# Reading the interface between a minibinder and a DUF2247 protein

The target is a DUF2247 domain-containing protein from Ralstonia. Its binding site combines helical surface with neighbouring loops, and the binder is a helical miniprotein of 84 residues.

Target sequence, possibly a single domain: MIDHLFLKLSQRGQVDWGVILVGVSGIPRGEVLGAQFVRRFADDELSRLDVTDPVLGEVAELSLFEGEQLEDARKNVARICDLRSIDVERAKRKWRAVALEDLLSNVGGDPVYDLIALGEFWEDWGSATESPFVVQGVGNNLTPGDYYTERNLDETIKRHRDWLRGEFLELS

Starting binder: MESLYRELRRAFEQLIKFAYDNDDDDDDDEDNEKFLEMFEEFVELRERFKEAIEENGEEFENFNDDFLDSRYDFALELLEDRFQ

Predicted complex (target, then binder):
């Protein structure tokens, strides 16, 4: 699961050390980014580093990471993020965006299951400014019978896709 | 309080999913017993949430009686449909 989302980020050219930090810390639903992805990113970064760069030691160590001593890897990535003033909250937004994209790609068209899954997504990842998710009966007069319908699902999916397009534009 | 809202929401959603999955009237006594347990849990959480609103009204202004009533009325309809 997490590896698939990482590949989406990689294909978009959006991976940085903040993305690595969030990945090795764990994203919602409990998976941790595989060591092979950390090593590959670190190895690529190492090839571009100035020998005087203060993160050289940490990056070199991460290029040898094999999944043992995960806490040491987290500390090294956190130090790199700190030294480079990397915006970790922006990295979390990147993970959230590809996770939402993946969720929207897998909706089955069942209003009950799909609307509940979207609600669980926003609970897991936290509210965004101007979130496209509407809670039944909060700020609206929809009954559950009006809320859990194909019409509302279609409108909700459209709002999420529009929101996501804007999110990827801002993150680029 | 955010935890209590989360519990209430999950209890309501679980009740709806259970009723939806068993829509075809193939339910047995064990399924009906499960539904009653889920219904009772939802009602208990709703009462606790209502009490929290009364004690902390300003924090919960978006969770008025209409919000609570519409969910309770819907849960009652599911109960009545199952046990008519």
């Amino acid at each position: 699961m997490i590896d698939h989302l990482f590949l989406k980020l990689s294909q978009r050219g959006q991976v940085d050390w903040g993305v690595i930090l969030v990945g090795v810390s764990g994203i919602p639903r409990g998976e941790v980014l595989g060591a092979q992805f950390v090593r590959r990113f670190a190895d690529d970064e190492l090839s571009r580093l100035d020998v005087t760069d203060p993160v050289l030691g940490e990056v070199a160590e991460l290029s040898l990471f094999e999944g043992e001593q995960l806490e040491d890897a987290r500390k090294n990535v956190a130090r790199i993020c700190d030294l480079r003033s990397i915006d970790v909250e922006r990295a979390k937004r990147k993970w959230r965006a590809v996770a939402l994209e993946d969720l929207l790609s897998n909706v089955g068209g069942d209003p009950v299951y799909d609307l509940i899954a979207l609600g669980e997504f926003w609970e897991d990842w936290g509210s965004a400014t101007e979130s496209p998710f509407v809670v039944q009966g909060v700020g609206n007069n929809l009954t559950p019978g009006d809320y859990y319908t194909e019409r509302n699902l279609d409108e909700t999916i459209k709002r999420h896709r529009d929101w996501l397009r804007g999110e990827f534009l801002e993150l680029s | 309080m955010e935890s209590l809202y989360r519990e209430l929401r999950r209890a309501f959603e679980q009740l709806i999913k259970f009723a939806y999955d068993n829509d075809d009237d193939d339910d047995d006594d064990e399924d009906n017993e499960k539904f009653l347990e889920m219904f009772e849990e939802f009602v208990e959480l709703r009462e606790r949430f209502k009490e929290a609103i009364e004690e902390n009204g300003e924090e919960f202004e978006n969770f008025n009686d209409d919000f609570l009533d519409s969910r309770y009325d819907f849960a009652l309809e599911l109960l009545e449909d199952r046990f008519q």

The binder's first helix lies along target Asp110, Val112, Tyr113, Ile116 and Glu123. Its third helix and the preceding loop face the target stretch from Gln136 to Gly145. Residues numbered above 100 always belong to the target.

All structures and outcomes here come from computation, not from measurement. Each step makes a substitution in the best design so far and is judged against it.

## The binder's loop and its flanking helices

What does N62L do to a binder loop position where asparagine only grazes target Gly137 and Val138?

Prediction: The substitution is neutral, and Asn62 stays. Leucine settles against Val138, a reasonable hydrophobic pairing that apparently adds little.

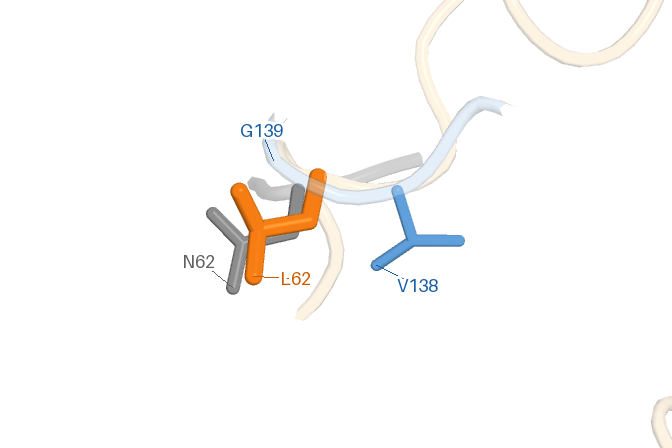
N62L beside target Val138 and Gly139, with the old side chain gray, the new one orange and target residues blue. The close-ups each come from a single predicted structure, whose polar contacts are dashed; the text counts only contacts that most of the models share.

Binder Phe74, in the third helix, rests on target Pro144 and Gly145. How does F74W fare?

Prediction: Predicted affinity falls, so Phe74 remains. Tryptophan keeps those contacts and reaches target Tyr148, but binder Ile16 loses touch with Val112. The larger ring may nudge the first helix out of place.

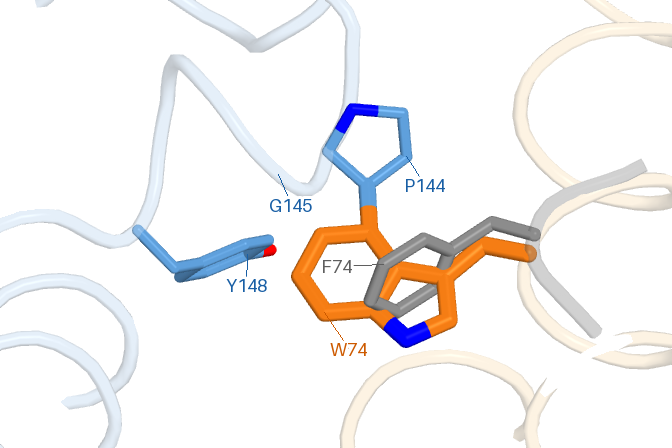
F74W with target Pro144, Gly145 and Tyr148.

Does L79K matter, given that this third-helix leucine makes no lasting contact with the target?

Prediction: Modelled affinity is essentially unchanged, and leucine is retained. Lysine does not engage the target either, which probably explains why its charge has little effect.

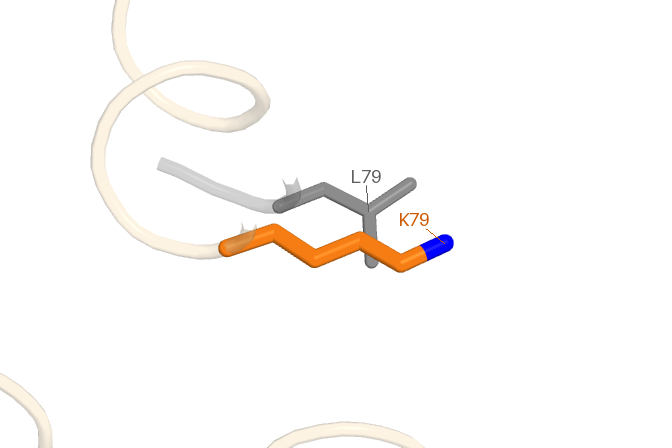
L79K, with no target residue near enough to draw.

What about D31E, which lengthens a second-helix aspartate that has no steady partner on the target?

Prediction: This is predicted to be neutral and is not kept. Glutamate carries the same charge and likewise stays out of the interface.

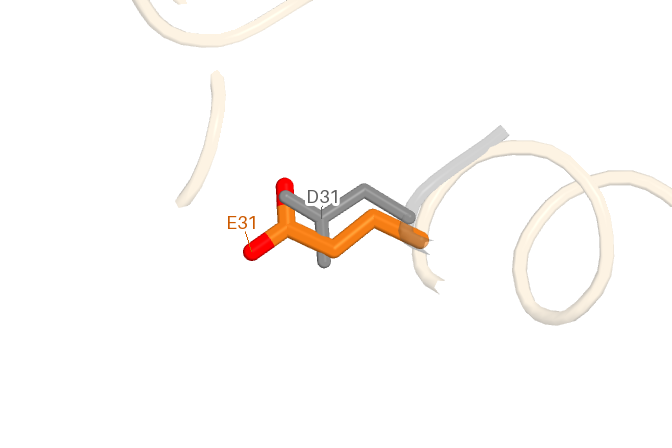
D31E, with no target residue in drawing range.

## The first helix and the target's acidic residues

Binder Glu13 lies against target Ile116, close to the like charge of Glu120. What happens when E13Q removes the binder's charge here?

Prediction: The substitution is predicted to be deleterious, and Glu13 stays. The variant cannot be placed on the target with confidence, so contacts offer no explanation. Removing an apparent repulsion does not guarantee a gain.

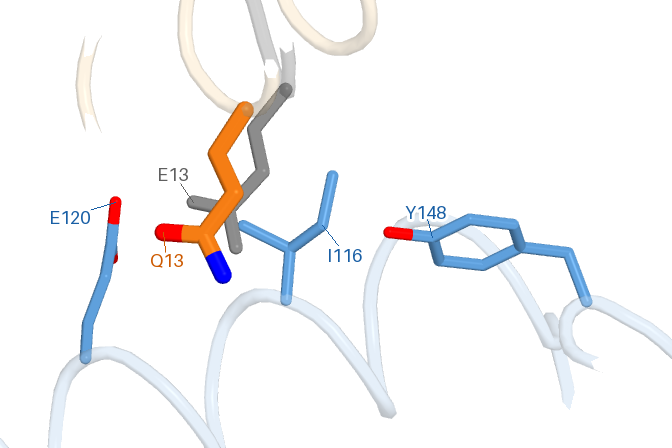
E13Q with target Ile116, Glu120 and Tyr148.

Binder Tyr20 hydrogen-bonds to target Asp110 and nestles against it, Val112 and Tyr113. What does Y20K bring?

Prediction: Predicted affinity rises, and Y20K is carried forward. Lysine touches the same residues and forms a salt bridge with Asp110, while binder Glu13 gains a hydrogen bond to Tyr148. A slimmer side chain with a positive tip plausibly suits this partly hydrophobic, partly acidic patch.

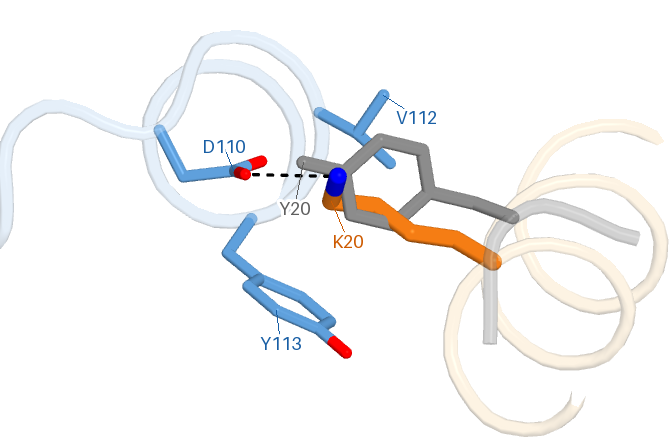
Y20K with target Asp110, Val112 and Tyr113.

Binder Arg9 forms a salt bridge with target Glu123. How does R9K compare?

Prediction: Computed affinity holds about level, so Arg9 remains. Lysine preserves the bridge, suggesting that either positive residue serves. Elsewhere, binder Ile16 meets Ile116 and binder Ser70 meets Thr143, while Glu13 loses its bond to Tyr148.

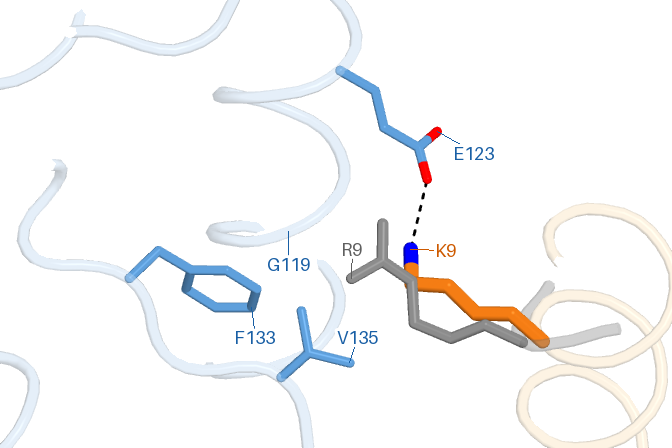
R9K with target Gly119, Glu123, Phe133 and Val135.

Binder Arg10 also pairs with target Glu123. What is the effect of R10Q?

Prediction: The change is neutral and is not adopted. Glutamine has no steady target contact, but binder Arg6 picks up a salt bridge to Glu123. Neighbouring arginines may cover for the missing charge.

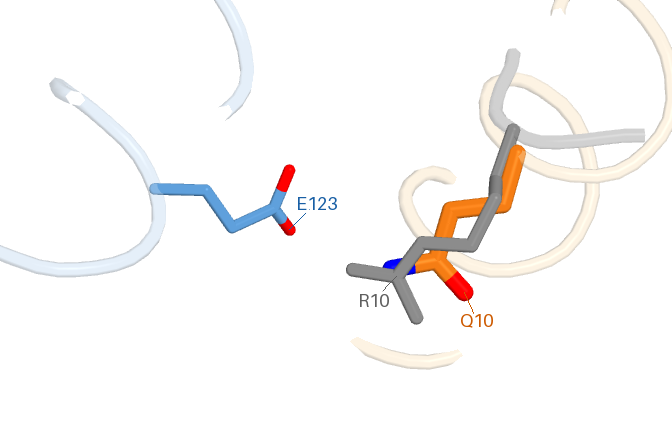
R10Q with target Glu123.

Binder Lys20 now bridges to target Asp110 and leans on Val112 and Tyr113. Where does K20H lead?

Prediction: It is predicted to be beneficial, and His20 enters the best design so far. Histidine keeps the packing and replaces the salt bridge with a hydrogen bond to Asp110. Binder Arg6 bridges to Glu123, while Glu13 loses its Tyr148 bond and sits near Glu120 again. Since tyrosine also hydrogen-bonds here, histidine's advantage may lie in its compact shape.

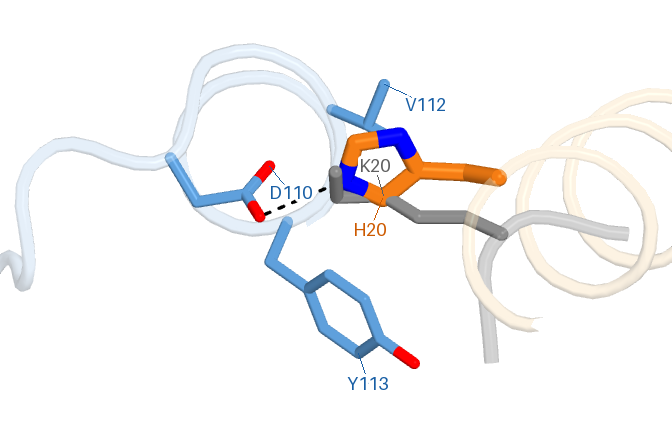
K20H with target Asp110, Val112 and Tyr113.

The ring of binder Phe12 sits against target Pro144. What follows from F12K?

Prediction: Predicted affinity falls sharply, and Phe12 is retained. Lysine gives up Pro144 for a hydrogen bond to Gln136. Binder Arg6 also loses Glu123, although Arg10 gains a salt bridge to Glu120. Aromatic rings stack well on proline, and the new polar contacts apparently cannot replace that fit.

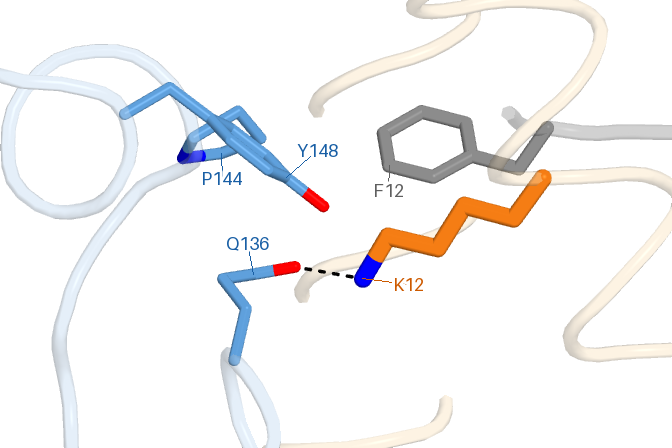
F12K with target Gln136, Pro144 and Tyr148.

With His20 in place, binder Arg10 still pairs with target Glu123. How does R10Q behave in this setting?

Prediction: Again modelled affinity hardly moves, and Arg10 stays. Glutamine drops the contact, reinforcing the impression that this particular salt bridge is dispensable.

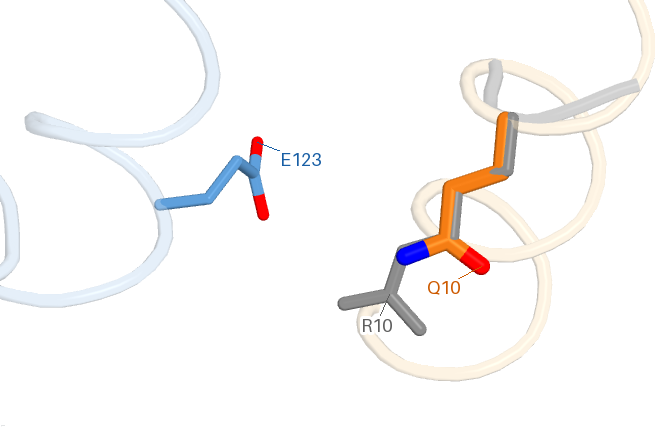
R10Q beside target Glu123.

## The second and third helices

What does E41D do by shortening a second-helix glutamate that has no persistent target contact?

Prediction: The step is predicted to be neutral, leaving Glu41 in place. Aspartate finds no target partner either, so the interface probably does not register the difference.

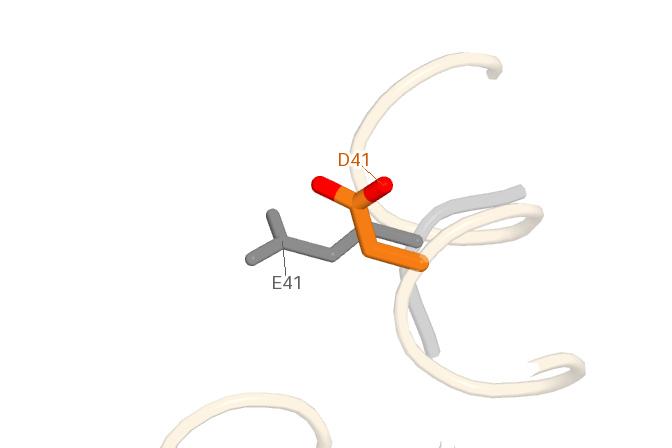
E41D, with no target residue close enough to show.

In the third helix, binder Arg71 hydrogen-bonds to target Gln136. How does R71L fare?

Prediction: Expected affinity is about the same, and leucine is not kept. It only brushes Gln136 and Pro144, while binder Phe67 loses Val138 and binder Ser70 loses a hydrogen bond to Gln136. Arginine's own hydrogen bond thus appears inessential.

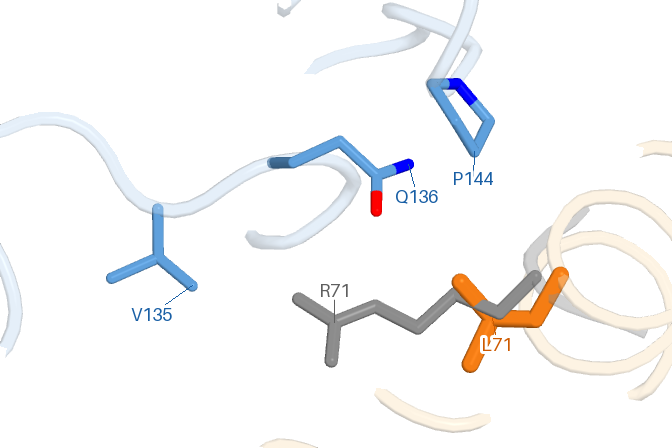
R71L with target Val135, Gln136 and Pro144.

And what if R71S replaces that same arginine, with its bond to target Gln136?

Prediction: Predicted affinity rises, and Ser71 is carried forward. Serine itself only skims Pro144, but contacts shift elsewhere. Binder Tyr5 hydrogen-bonds to the Gln136 backbone, Arg9 meets Val135, Phe60 meets Val138, and Glu13 is no longer close to Glu120. In exchange, binder Arg6 loses its Glu123 bridge and Asn62 its Val138 contact. Because leucine brings no such gain, serine's small size may be what lets the binder settle against the target loop.

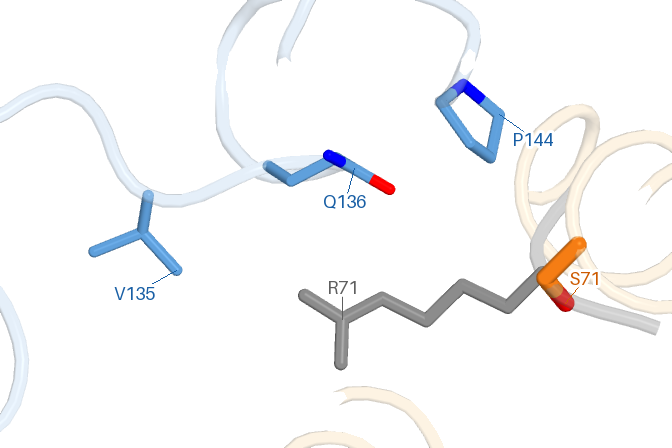
R71S with target Val135, Gln136 and Pro144.

Binder Phe67, a helical turn away, lies across target Gln136 and Gly137. What comes of F67L?

Prediction: The substitution is predicted to be strongly deleterious, so Phe67 stays. Leucine scarcely reaches Gln136. Binder Arg9 also loses its Glu123 bridge, Phe60 its Val138 contact, and Asn64 its hydrogen bond to the Asn140 backbone. A flat ring probably seats on this glycine-containing loop in a way a branched side chain cannot.

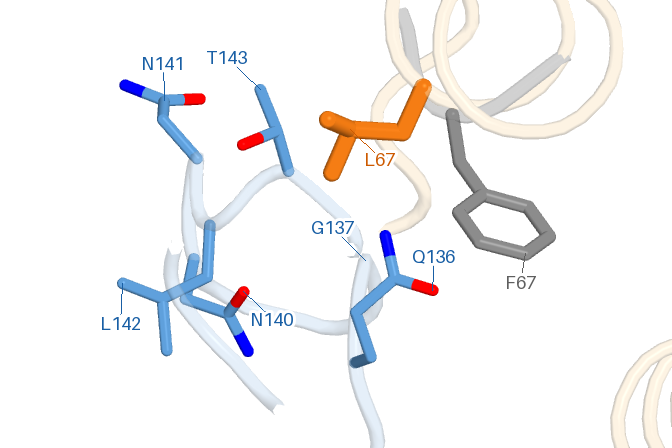
F67L with target Gln136, Gly137 and Asn140 through Thr143.

## The interface as a whole

The best design overall carries Y20H+R71S, with His20 reached by way of lysine. Its predicted affinity is far above that of the start, and its interface is modelled with confidence.

Final binder: MESLYRELRRAFEQLIKFAHDNDDDDDDDEDNEKFLEMFEEFVELRERFKEAIEENGEEFENFNDDFLDSSYDFALELLEDRFQ

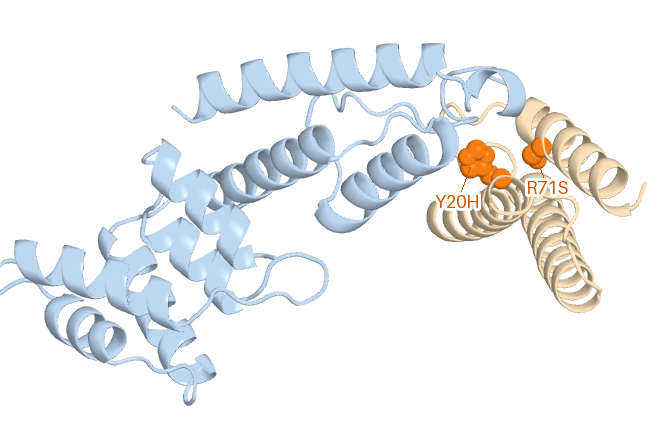
The final complex, with the target pale blue, the binder pale orange and side chains that differ from the start as orange spheres.

The predictions favor aromatic anchors: binder Phe12 on target Pro144, Phe67 on Gln136 and Gly137, and Phe74 beside Pro144. Facing target Asp110, binder position 20 does best with a compact hydrogen-bonding side chain, histidine ahead of lysine and lysine ahead of tyrosine. At position 71, small serine is preferred to arginine or leucine.

Either arginine or lysine at binder position 9 pairs with target Glu123, while the charge at position 10 seems optional. Binder Ile16, Lys17 and Asp21 cover the region around Val112 and Tyr113, and Asn62 and Asn64 make backbone hydrogen bonds to the target loop, though no step isolates these contributions.

The predictions argue against lysine at binder position 12, glutamine at 13, leucine at 67 and tryptophan at 74. The substitutions tried away from the interface, at 31, 41 and 79, make little predicted difference.